# Mutating a minibinder against an ASCH domain-containing protein

The target is an ASCH domain-containing protein from Hyphomicrobiales.

Target sequence: MAHVRAQIRAWLAMNLTGSAEAGKNVYEQRTLPLSKQDVPALIFSVQGERVTTIDLSSRQQRIVTVRVTAVVKGDNATGSDTLDALGAFVEEKIAATPKLGGFVKYYEYLGSNFAFNSDGERTLCMLSMDFALAVFTRREDPETAI

Starting binder sequence: SRRAFFQRILAVSLFLFYASQRQPPDPSDDEIIASSLRDLELLAETPAERRRLRRVQRAFRRFLRERARRQAQ

Here is the predicted structure of the unmutated complex.
């Protein structure tokens, strides 16, 4: 059994695959630069969590913040359209998901930001989307969503 | 502490809001909310805390009544 954060990462890896634009280019946050064949891509990461103990029976509400970043090459009208298409895909997948297995009780779309990253080899255009996912566990069992 | 009480009541309120919109309903959500509200009754120390708790308890009872009405139809 894996920690509920690892279960969230596994879910993202599986369910963000298959967009028309990025296909199988779905990666967990990396320390290495993307290659040219890796874009357009979706990159996901768990940014953190806030935990509230909600009863005397040790139940915890974990608000796990997740970031999904769409990445495309260059800046032109096609680049912006591609970022928005990937954004729509991501938002729709997350909206469809809270019913899968029940381990995420609810979520909230927190917002998004556009960014440019120029690093000598190429300019990248990015759209980062933040989501808060609510997962409940008992304090003594962080590997079991309840 | 007072901060912990209001953090818990906020967490339960937010969860109740989303649970009330879930289709189909999930009975395990009801038990979690009910358990949390029972424990908050034990933890409430001030009139302000008790007033806030009563508002959430009323919202939970309203939610349960509305769901029961829909199921009877």
């Amino acid at each position: 059994m894996a920690h509920v954060r690892a279960q969230i990462r596994a879910w993202l890896a599986m369910n963000l695959t298959g967009s028309a634009e990025a296909g199988k280019n779905v990666y967990e946050q990396r320390t290495l630069p993307l290659s040219k064949q890796d874009v357009p891509a979706l990159i996901f990461s768990v940014q953190g969590e806030r935990v509230t103990t909600i009863d005397l029976s040790s139940r915890q509400q974990r608000i796990v913040t997740v970031r999904v970043t769409a990445v495309v090459k260059g800046d032109n009208a096609t680049g912006s359209d591609t970022l928005d298409a990937l954004g729509a895909f991501v938002e729709e997948k997350i909206a469809a998901t809270p019913k899968l297995g029940g381990f995420v009780k609810y979520y909230e779309y927190l917002g998004s930001n556009f960014a440019f990253n120029s690093d000598g080899e190429r300019t990248l255009c990015m759209l980062s989307m933040d989501f808060a996912l609510a997962v409940f566990t008992r304090r003594e069992d962080p590997e079991t969503a309840i | 502490s007072r901060r912990a009480f209001f953090q818990r009541i906020l967490a339960v309120s937010l969860f109740l809001f989303y649970a009330s919109q879930r289709q189909p309903p999930d009975p395990s959500d009801d038990e979690i909310i009910a358990s949390s509200l029972r424990d908050l009754e034990l933890l409430a120390e001030t009139p302000a805390e008790r007033r806030r708790l009563r508002r959430v308890q009323r919202a939970f009872r309203r939610f349960l009544r509305e769901r029961a009405r829909r199921q009877a139809q």

All structures and binding effects described here come from computation, not from measurement.

## L14→R and Y18→H

Together, L14→R and Y18→H in the binder's first helix are expected to help. The original side chains both lie against target Y106. Their replacements keep that contact and also reach target E108, R14 through a salt bridge and H18 through packing and a hydrogen bond. Giving this acidic strand residue polar partners probably outweighs the loss of binder D39's packing against target D55. The mutant replaces the starting design as the reference, the best design so far.

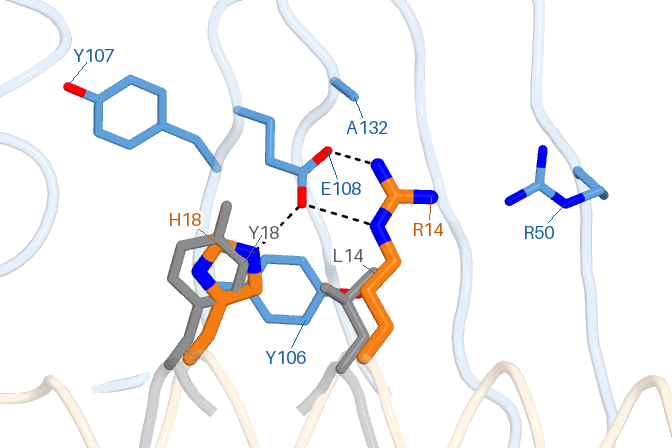
Y18→H and L14→R near target Y106 and E108, with old side chains in gray, new ones in orange and target residues in blue. The close-ups each come from a single predicted structure, whose polar contacts are dashed; the description keeps to bonds found in a majority of the models.

## A11→Y and F15→L

The mutant with A11→Y and F15→L, both in helix 1, is a far poorer predicted binder. In the reference, A11 sits against target T52 and F15 against target K105, Y106 and F136. The mutant cannot be placed reliably on the target. Tyrosine may be too bulky for the alanine's space, but this pair does not separate the two effects.

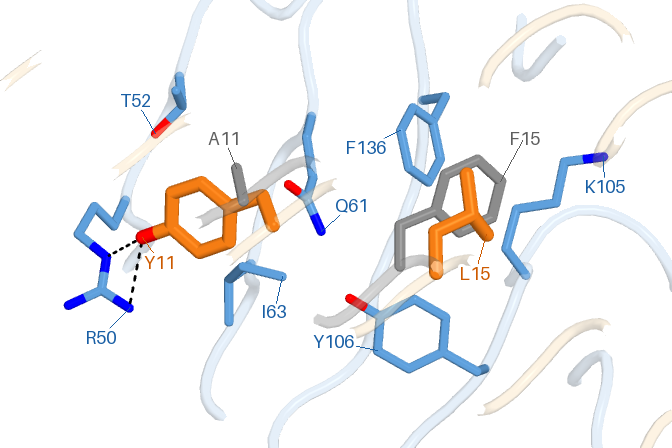
F15→L and A11→Y, with target T52, K105, Y106 and F136.

## A11→P and R14→L

A11→P with R14→L is expected to hurt badly, and the binding arrangement becomes uncertain. Leucine cannot form R14's salt bridge to target E108, although the starting design managed with leucine here. That casts more suspicion on the proline, which tends to distort a helix and falls just where this one meets target T52.

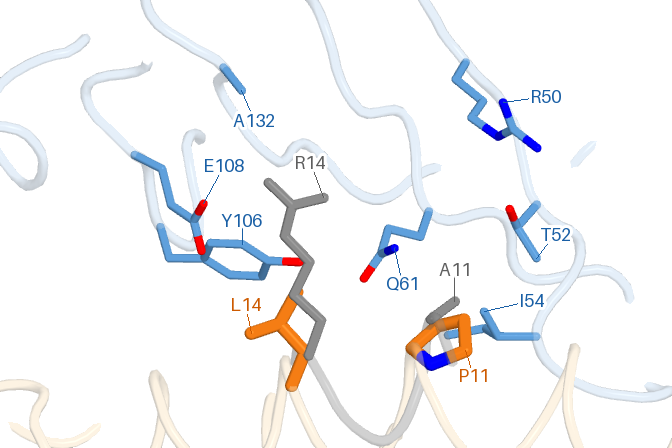
R14→L and A11→P, with target T52, Y106 and E108.

## R8→H and A11→S

Predicted binding falls sharply with R8→H and A11→S. In the reference, these helix 1 residues rest against target I54 and T52, respectively, while the mutant yields no dependable complex. Histidine lacks arginine's reach, and serine is more polar and less helix-friendly than alanine, so either could be responsible.

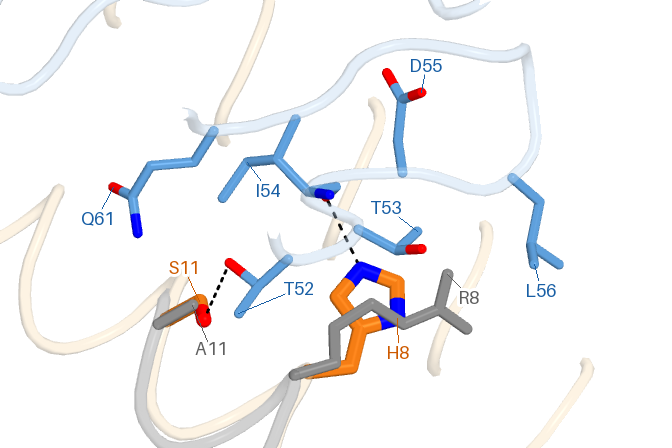
R8→H and A11→S, with target T52, T53 and I54.

## F15→I and R22→F

Combining F15→I with R22→F gives a much poorer predicted binder. Of F15's partners on the target, K105, Y106 and F136, isoleucine retains only F136. In the binder's loop, F22 lies against target P98 and K99, where R22 had no lasting contact.

Binder D29 gains a salt bridge to target K99, but A11 loses target T52 and I32 loses target R59. Isoleucine, which branches close to the backbone, may fill the central patch poorly.

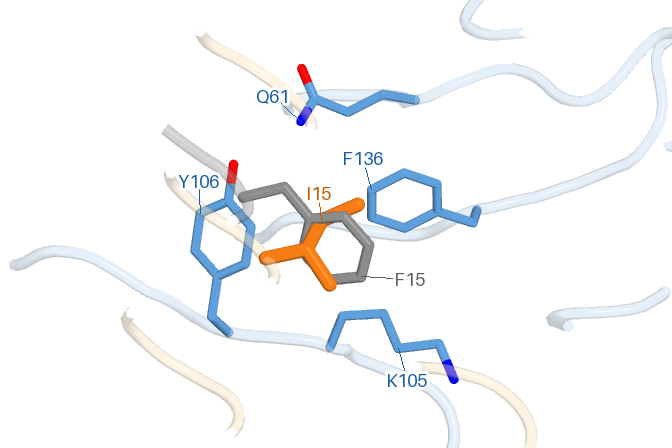
F15→I, with target K105, Y106 and F136.

## R22→D and S36→A

R22→D and S36→A make a better predicted binder. The loop's arginine had no stable partner, whereas D22 forms a salt bridge with target K99, so the charge reversal plausibly suits this lysine-bearing surface. In helix 2, A36 gives up serine's hydrogen bond to the backbone of target I54 and only grazes I54 and D55.

Binder R8 also gains packing against target T53, while S28 loses its hydrogen bond to target K105. Both mutations pass into the reference.

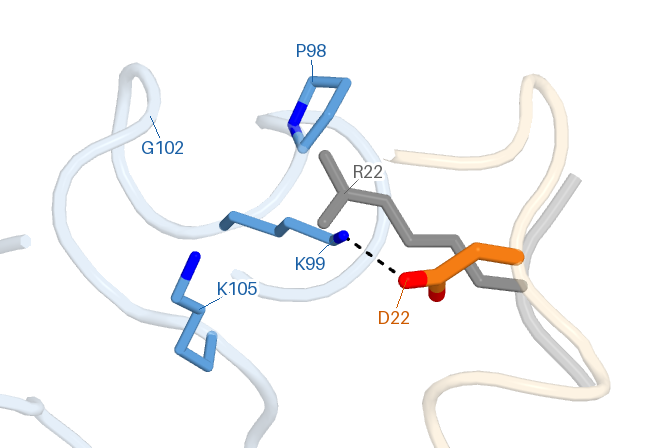
R22→D, with target P98, K99 and K105.

## R8→S and L42→I

R8→S with L42→I is expected to hurt considerably. R8 lies along target T53 and I54 and hydrogen-bonds to the T53 backbone; serine offers only a hydrogen bond to the I54 backbone. In helix 2, I42 loses leucine's faint contact with target L56.

Binder I32 picks up target I146, but D22 loses its bridge to target K99. The shortened side chain at position 8 seems the likelier cause, since L42 had little contact to lose.

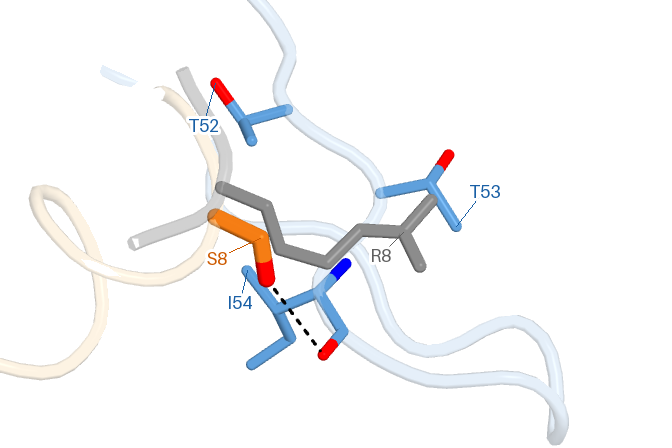
R8→S, with target T52, T53 and I54.

## D22→E and E31→W

The D22→E, E31→W mutant is a far poorer predicted binder. E22 keeps the negative charge and touches target K99, but the salt bridge is gone. In helix 2, tryptophan removes E31's salt bridge to target R59 and finds no stable partner. Binder S28 regains its hydrogen bond to target K105, apparently too little to offset the lost charge pairs.

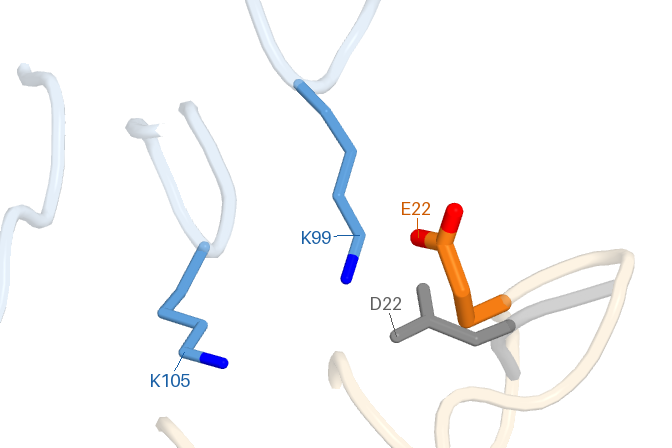
D22→E, with target K99 and K105.

## R8→E and S28→H

A large loss in predicted binding follows R8→E and S28→H, and the mutant has no trustworthy placement. Glutamate cannot donate a side-chain hydrogen bond to the backbone of target T53 as arginine can, and it brings negative charge toward the loop carrying target D55. S28, early in helix 2, only brushes target K105 in this reference, though a histidine ring could crowd it.

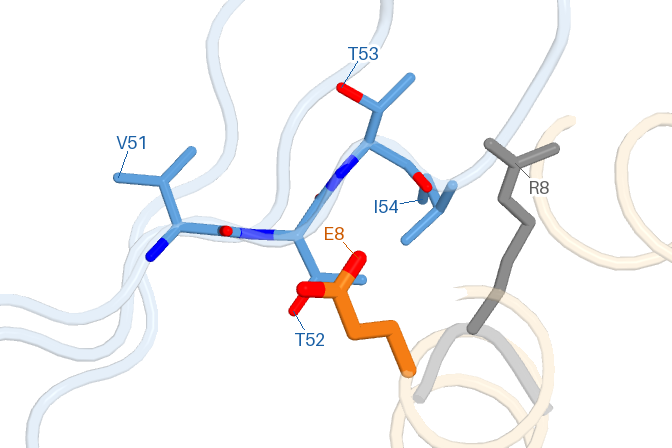
R8→E, with the mutant laid onto the earlier design's pose, near target T52, T53 and I54.

## A11→S and D29→E

A11→S and D29→E are expected to hurt greatly, modest as they look. A11 contacts target T52, and D29 in helix 2 forms a salt bridge with target K105. With a hydroxyl added to one and a methylene to the other, the complex is no longer modelled with confidence. Both sites may be sensitive to fit, but the contacts cannot say which matters more.

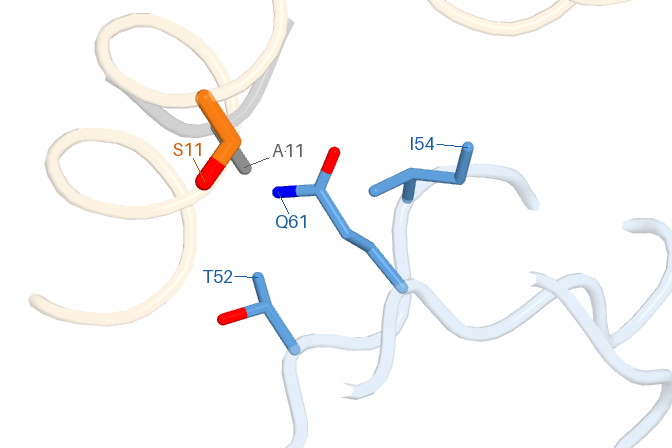
A11→S, with the mutant laid onto the earlier design's pose, near target T52, I54 and Q61.

## A4→I, P24→N and D30→A

The combination of A4→I, P24→N and D30→A is expected to help. Position 4 in helix 1 and position 30 in helix 2 have no lasting target contact before or after. In the loop, N24 makes a backbone hydrogen bond with target K99 that proline did not.

Binder D26 also gains a salt bridge to target K99, and S28 recovers its hydrogen bond to target K105. Removing proline may let the loop settle against these lysines, though its contribution is not isolated. All three mutations are carried forward.

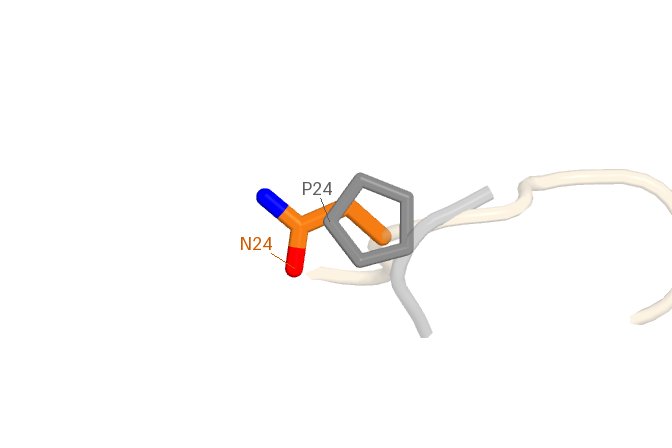
P24→N, with no target residue close enough to be drawn.

## R8→P and A11→M

With R8→P and A11→M, the design is a much poorer predicted binder. P8 touches target T52 but loses arginine's hold on T53 and I54, including the backbone hydrogen bond. M11 contacts target Q61 instead of T52, and binder E31 loses its bridge to target R59. Proline probably both weakens helix 1 and removes a useful anchor.

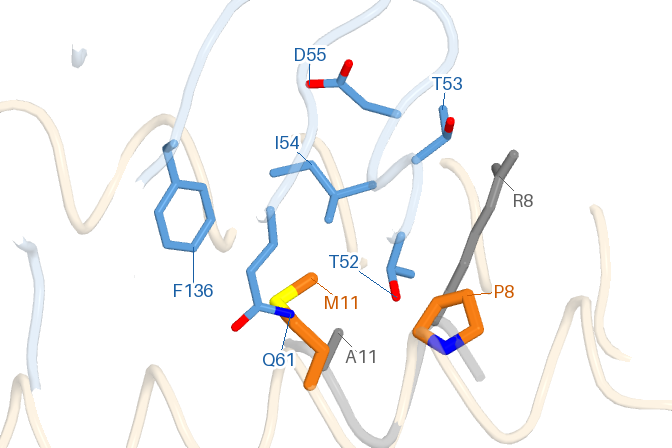
R8→P and A11→M, with target T52, T53, I54 and Q61.

## D22→M and A36→I

D22→M with A36→I is expected to hurt. Methionine still touches target K99 but cannot pair with its charge. I36 rests against target I54, as A36 already does, so its extra bulk adds no partner.

Binder L43 gains contact with target L56, while A11, N24 and E31 lose their links to target T52, K99 and R59, respectively. Nonpolar contact seems a poor exchange for the polar interactions lost.

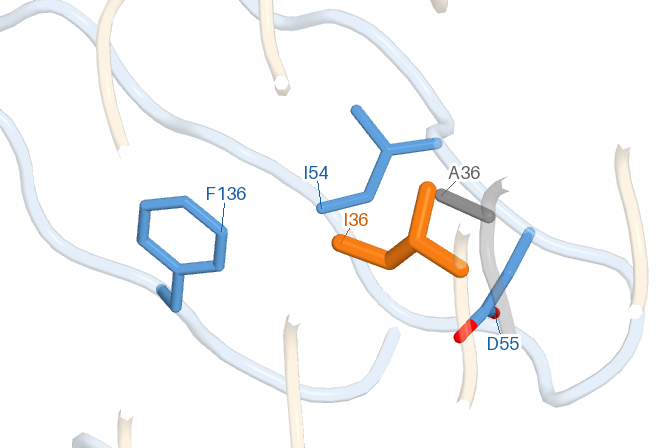
A36→I, with target I54, D55 and F136.

## S28→H and E31→S

The helix 2 mutations S28→H and E31→S yield a poorer predicted binder. S28's hydrogen bond to target K105 and E31's salt bridge to target R59 both disappear, and neither replacement makes a lasting contact. Binder D26 also loses its bridge to target K99. The decline probably reflects weaker pairing with the target's basic residues.

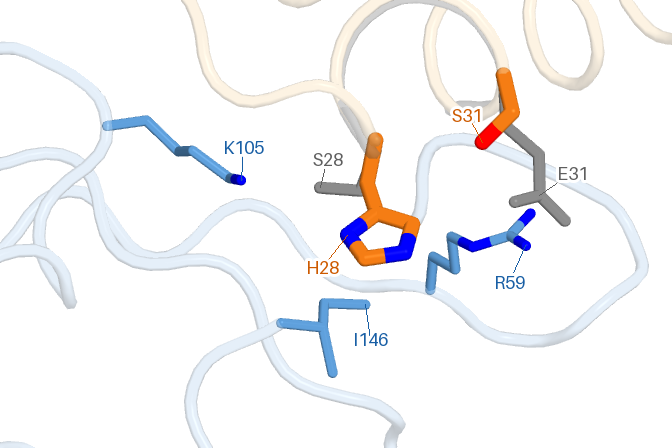
S28→H and E31→S, with target R59, K105 and I146.

## H18→E and I32→L

Introducing H18→E and I32→L is expected to hurt. E18 stays against target Y106 but loses histidine's packing and hydrogen bond with target E108, whose charge it now shares. In helix 2, I32 touches target R59, F136 and I146, whereas leucine keeps only R59. Shape seems to matter here, since the two isomers are similarly hydrophobic.

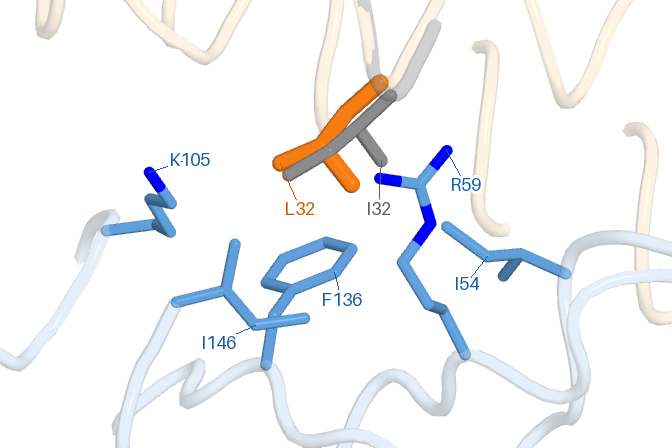
I32→L, with target R59, F136 and I146.

## F15→Y, D29→E and D39→N

F15→Y, D29→E and D39→N together make a far poorer predicted binder. Y15 keeps phenylalanine's partners, target K105, Y106 and F136. E29 bridges to target K99 instead of K105, and binder D26 loses its own bridge to K99.

In helix 2, N39 still lies against target D55 and L56 and relieves the like-charge pairing with D55, but it loses the hydrogen bond to the L56 backbone. Binder R8 also loses target I54. The disturbed polar contacts may outweigh any benefit from less repulsion.

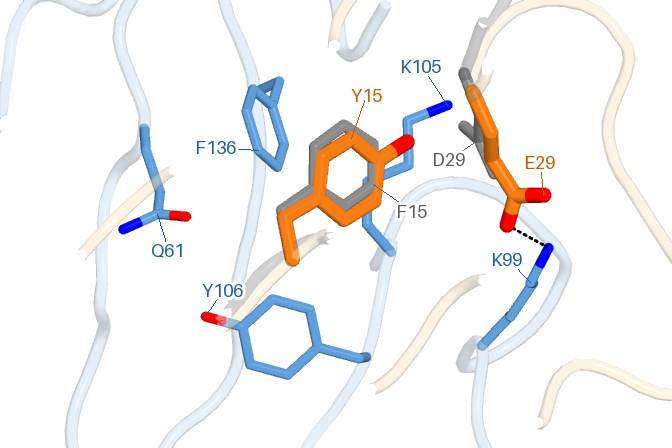
F15→Y and D29→E, with target K99, K105, Y106 and F136.

## D29→L and D39→W

Replacing helix 2 aspartates through D29→L and D39→W is expected to hurt severely, and no reliable complex emerges. Leucine cannot form the salt bridge to target K105. Tryptophan cannot accept a hydrogen bond from the backbone of target L56 as aspartate can, and it may be too large beside that loop.

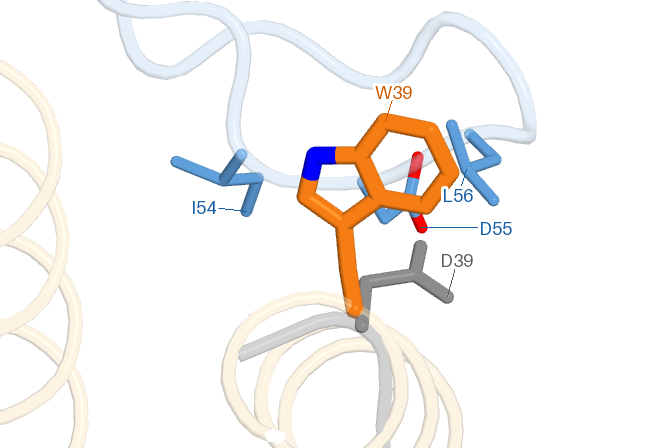
D39→W, with the mutant laid onto the earlier design's pose, near target I54, D55 and L56.

## R8→H and D29→L

The mutant carrying R8→H and D29→L is a much poorer predicted binder, with an uncertain position on the target. It gives up both the arginine that lies along target T53 and I54 and the aspartate paired with target K105. Each mutation has already appeared in another unfavorable pair, which suggests that both residues matter without proving it for either.

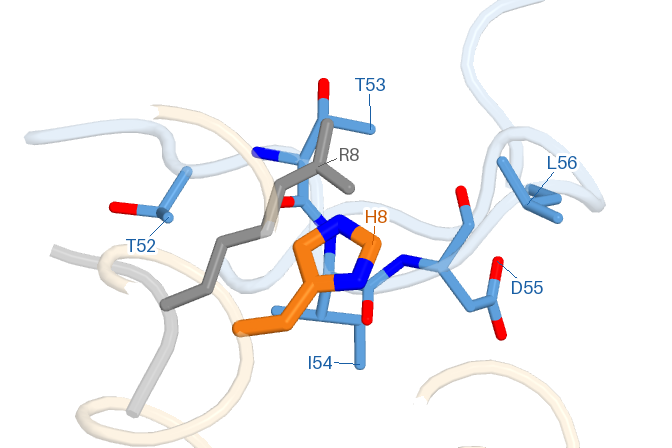
R8→H, with target T52, T53 and I54.

## F15→L and Q71→A

F15→L with Q71→A is expected to help, and the mutant becomes the reference. L15 keeps contact with target K105, Y106 and F136, so this site does not require an aromatic ring. Position 71, in helix 3, has no stable target contact either way.

Binder A11 shifts from target T52 to Q61, and H18 loses its packing against target E108 but keeps the hydrogen bond. These contacts do not clearly explain the gain. The result does point to A11→Y as the likelier problem in the earlier F15→L mutant, although the surrounding sequence has since changed.

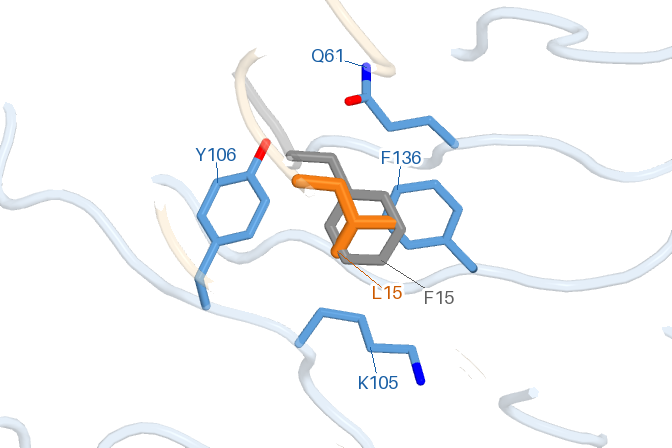
F15→L, with target Q61, K105, Y106 and F136.

## The resulting design

This last reference is the best design overall, a far better predicted binder than the start, with a confidently modelled interface. It carries A4→I, L14→R, F15→L, Y18→H, R22→D, P24→N, D30→A, S36→A and Q71→A.

Final binder sequence: SRRIFFQRILAVSRLLFHASQDQNPDPSDAEIIASALRDLELLAETPAERRRLRRVQRAFRRFLRERARRAAQ

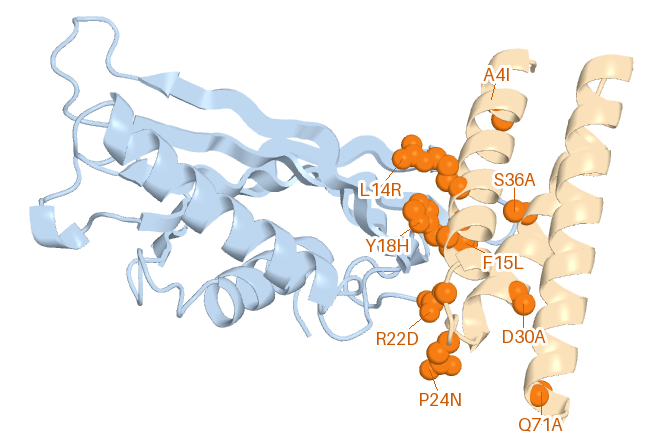
The whole final complex, with the target in pale blue, the binder in pale orange and side chains that differ from the start as orange spheres.

## What the target wants from a binder

Every mutant combines mutations, so preferences at single positions are inferences. The predictions favor a well-fitted hydrophobic center, with binder L15 against target K105, Y106 and F136, and binder I32 against target R59, F136 and I146. Phenylalanine also serves at position 15, while mutants with isoleucine there or leucine at 32 lose contacts. Alanine suits position 11, near target T52 and Q61, and position 36, beside target I54.

Around this center, the predictions favor matched polar groups. Binder R8 supplies a long side chain and a hydrogen bond along target T53 and I54, while R14 and H18 engage target E108. Target K99 and K105 are best met by the binder's short acids D22, D26 and D29, with S28 adding a hydrogen bond. Binder E31 pairs with target R59, S35 hydrogen-bonds to target D55 and R59, and D39 reaches the backbone of target L56 despite the nearby charge of D55.

The changes to avoid are those that recur or stand out in poorer predicted binders: replacing R8 or A11, putting proline in helix 1, and removing the acids at binder positions 22, 29, 31 or 39. Even glutamate in place of aspartate at 22 or 29 appears only in much poorer predicted binders, suggesting that this target needs the right side-chain length as well as the right charge.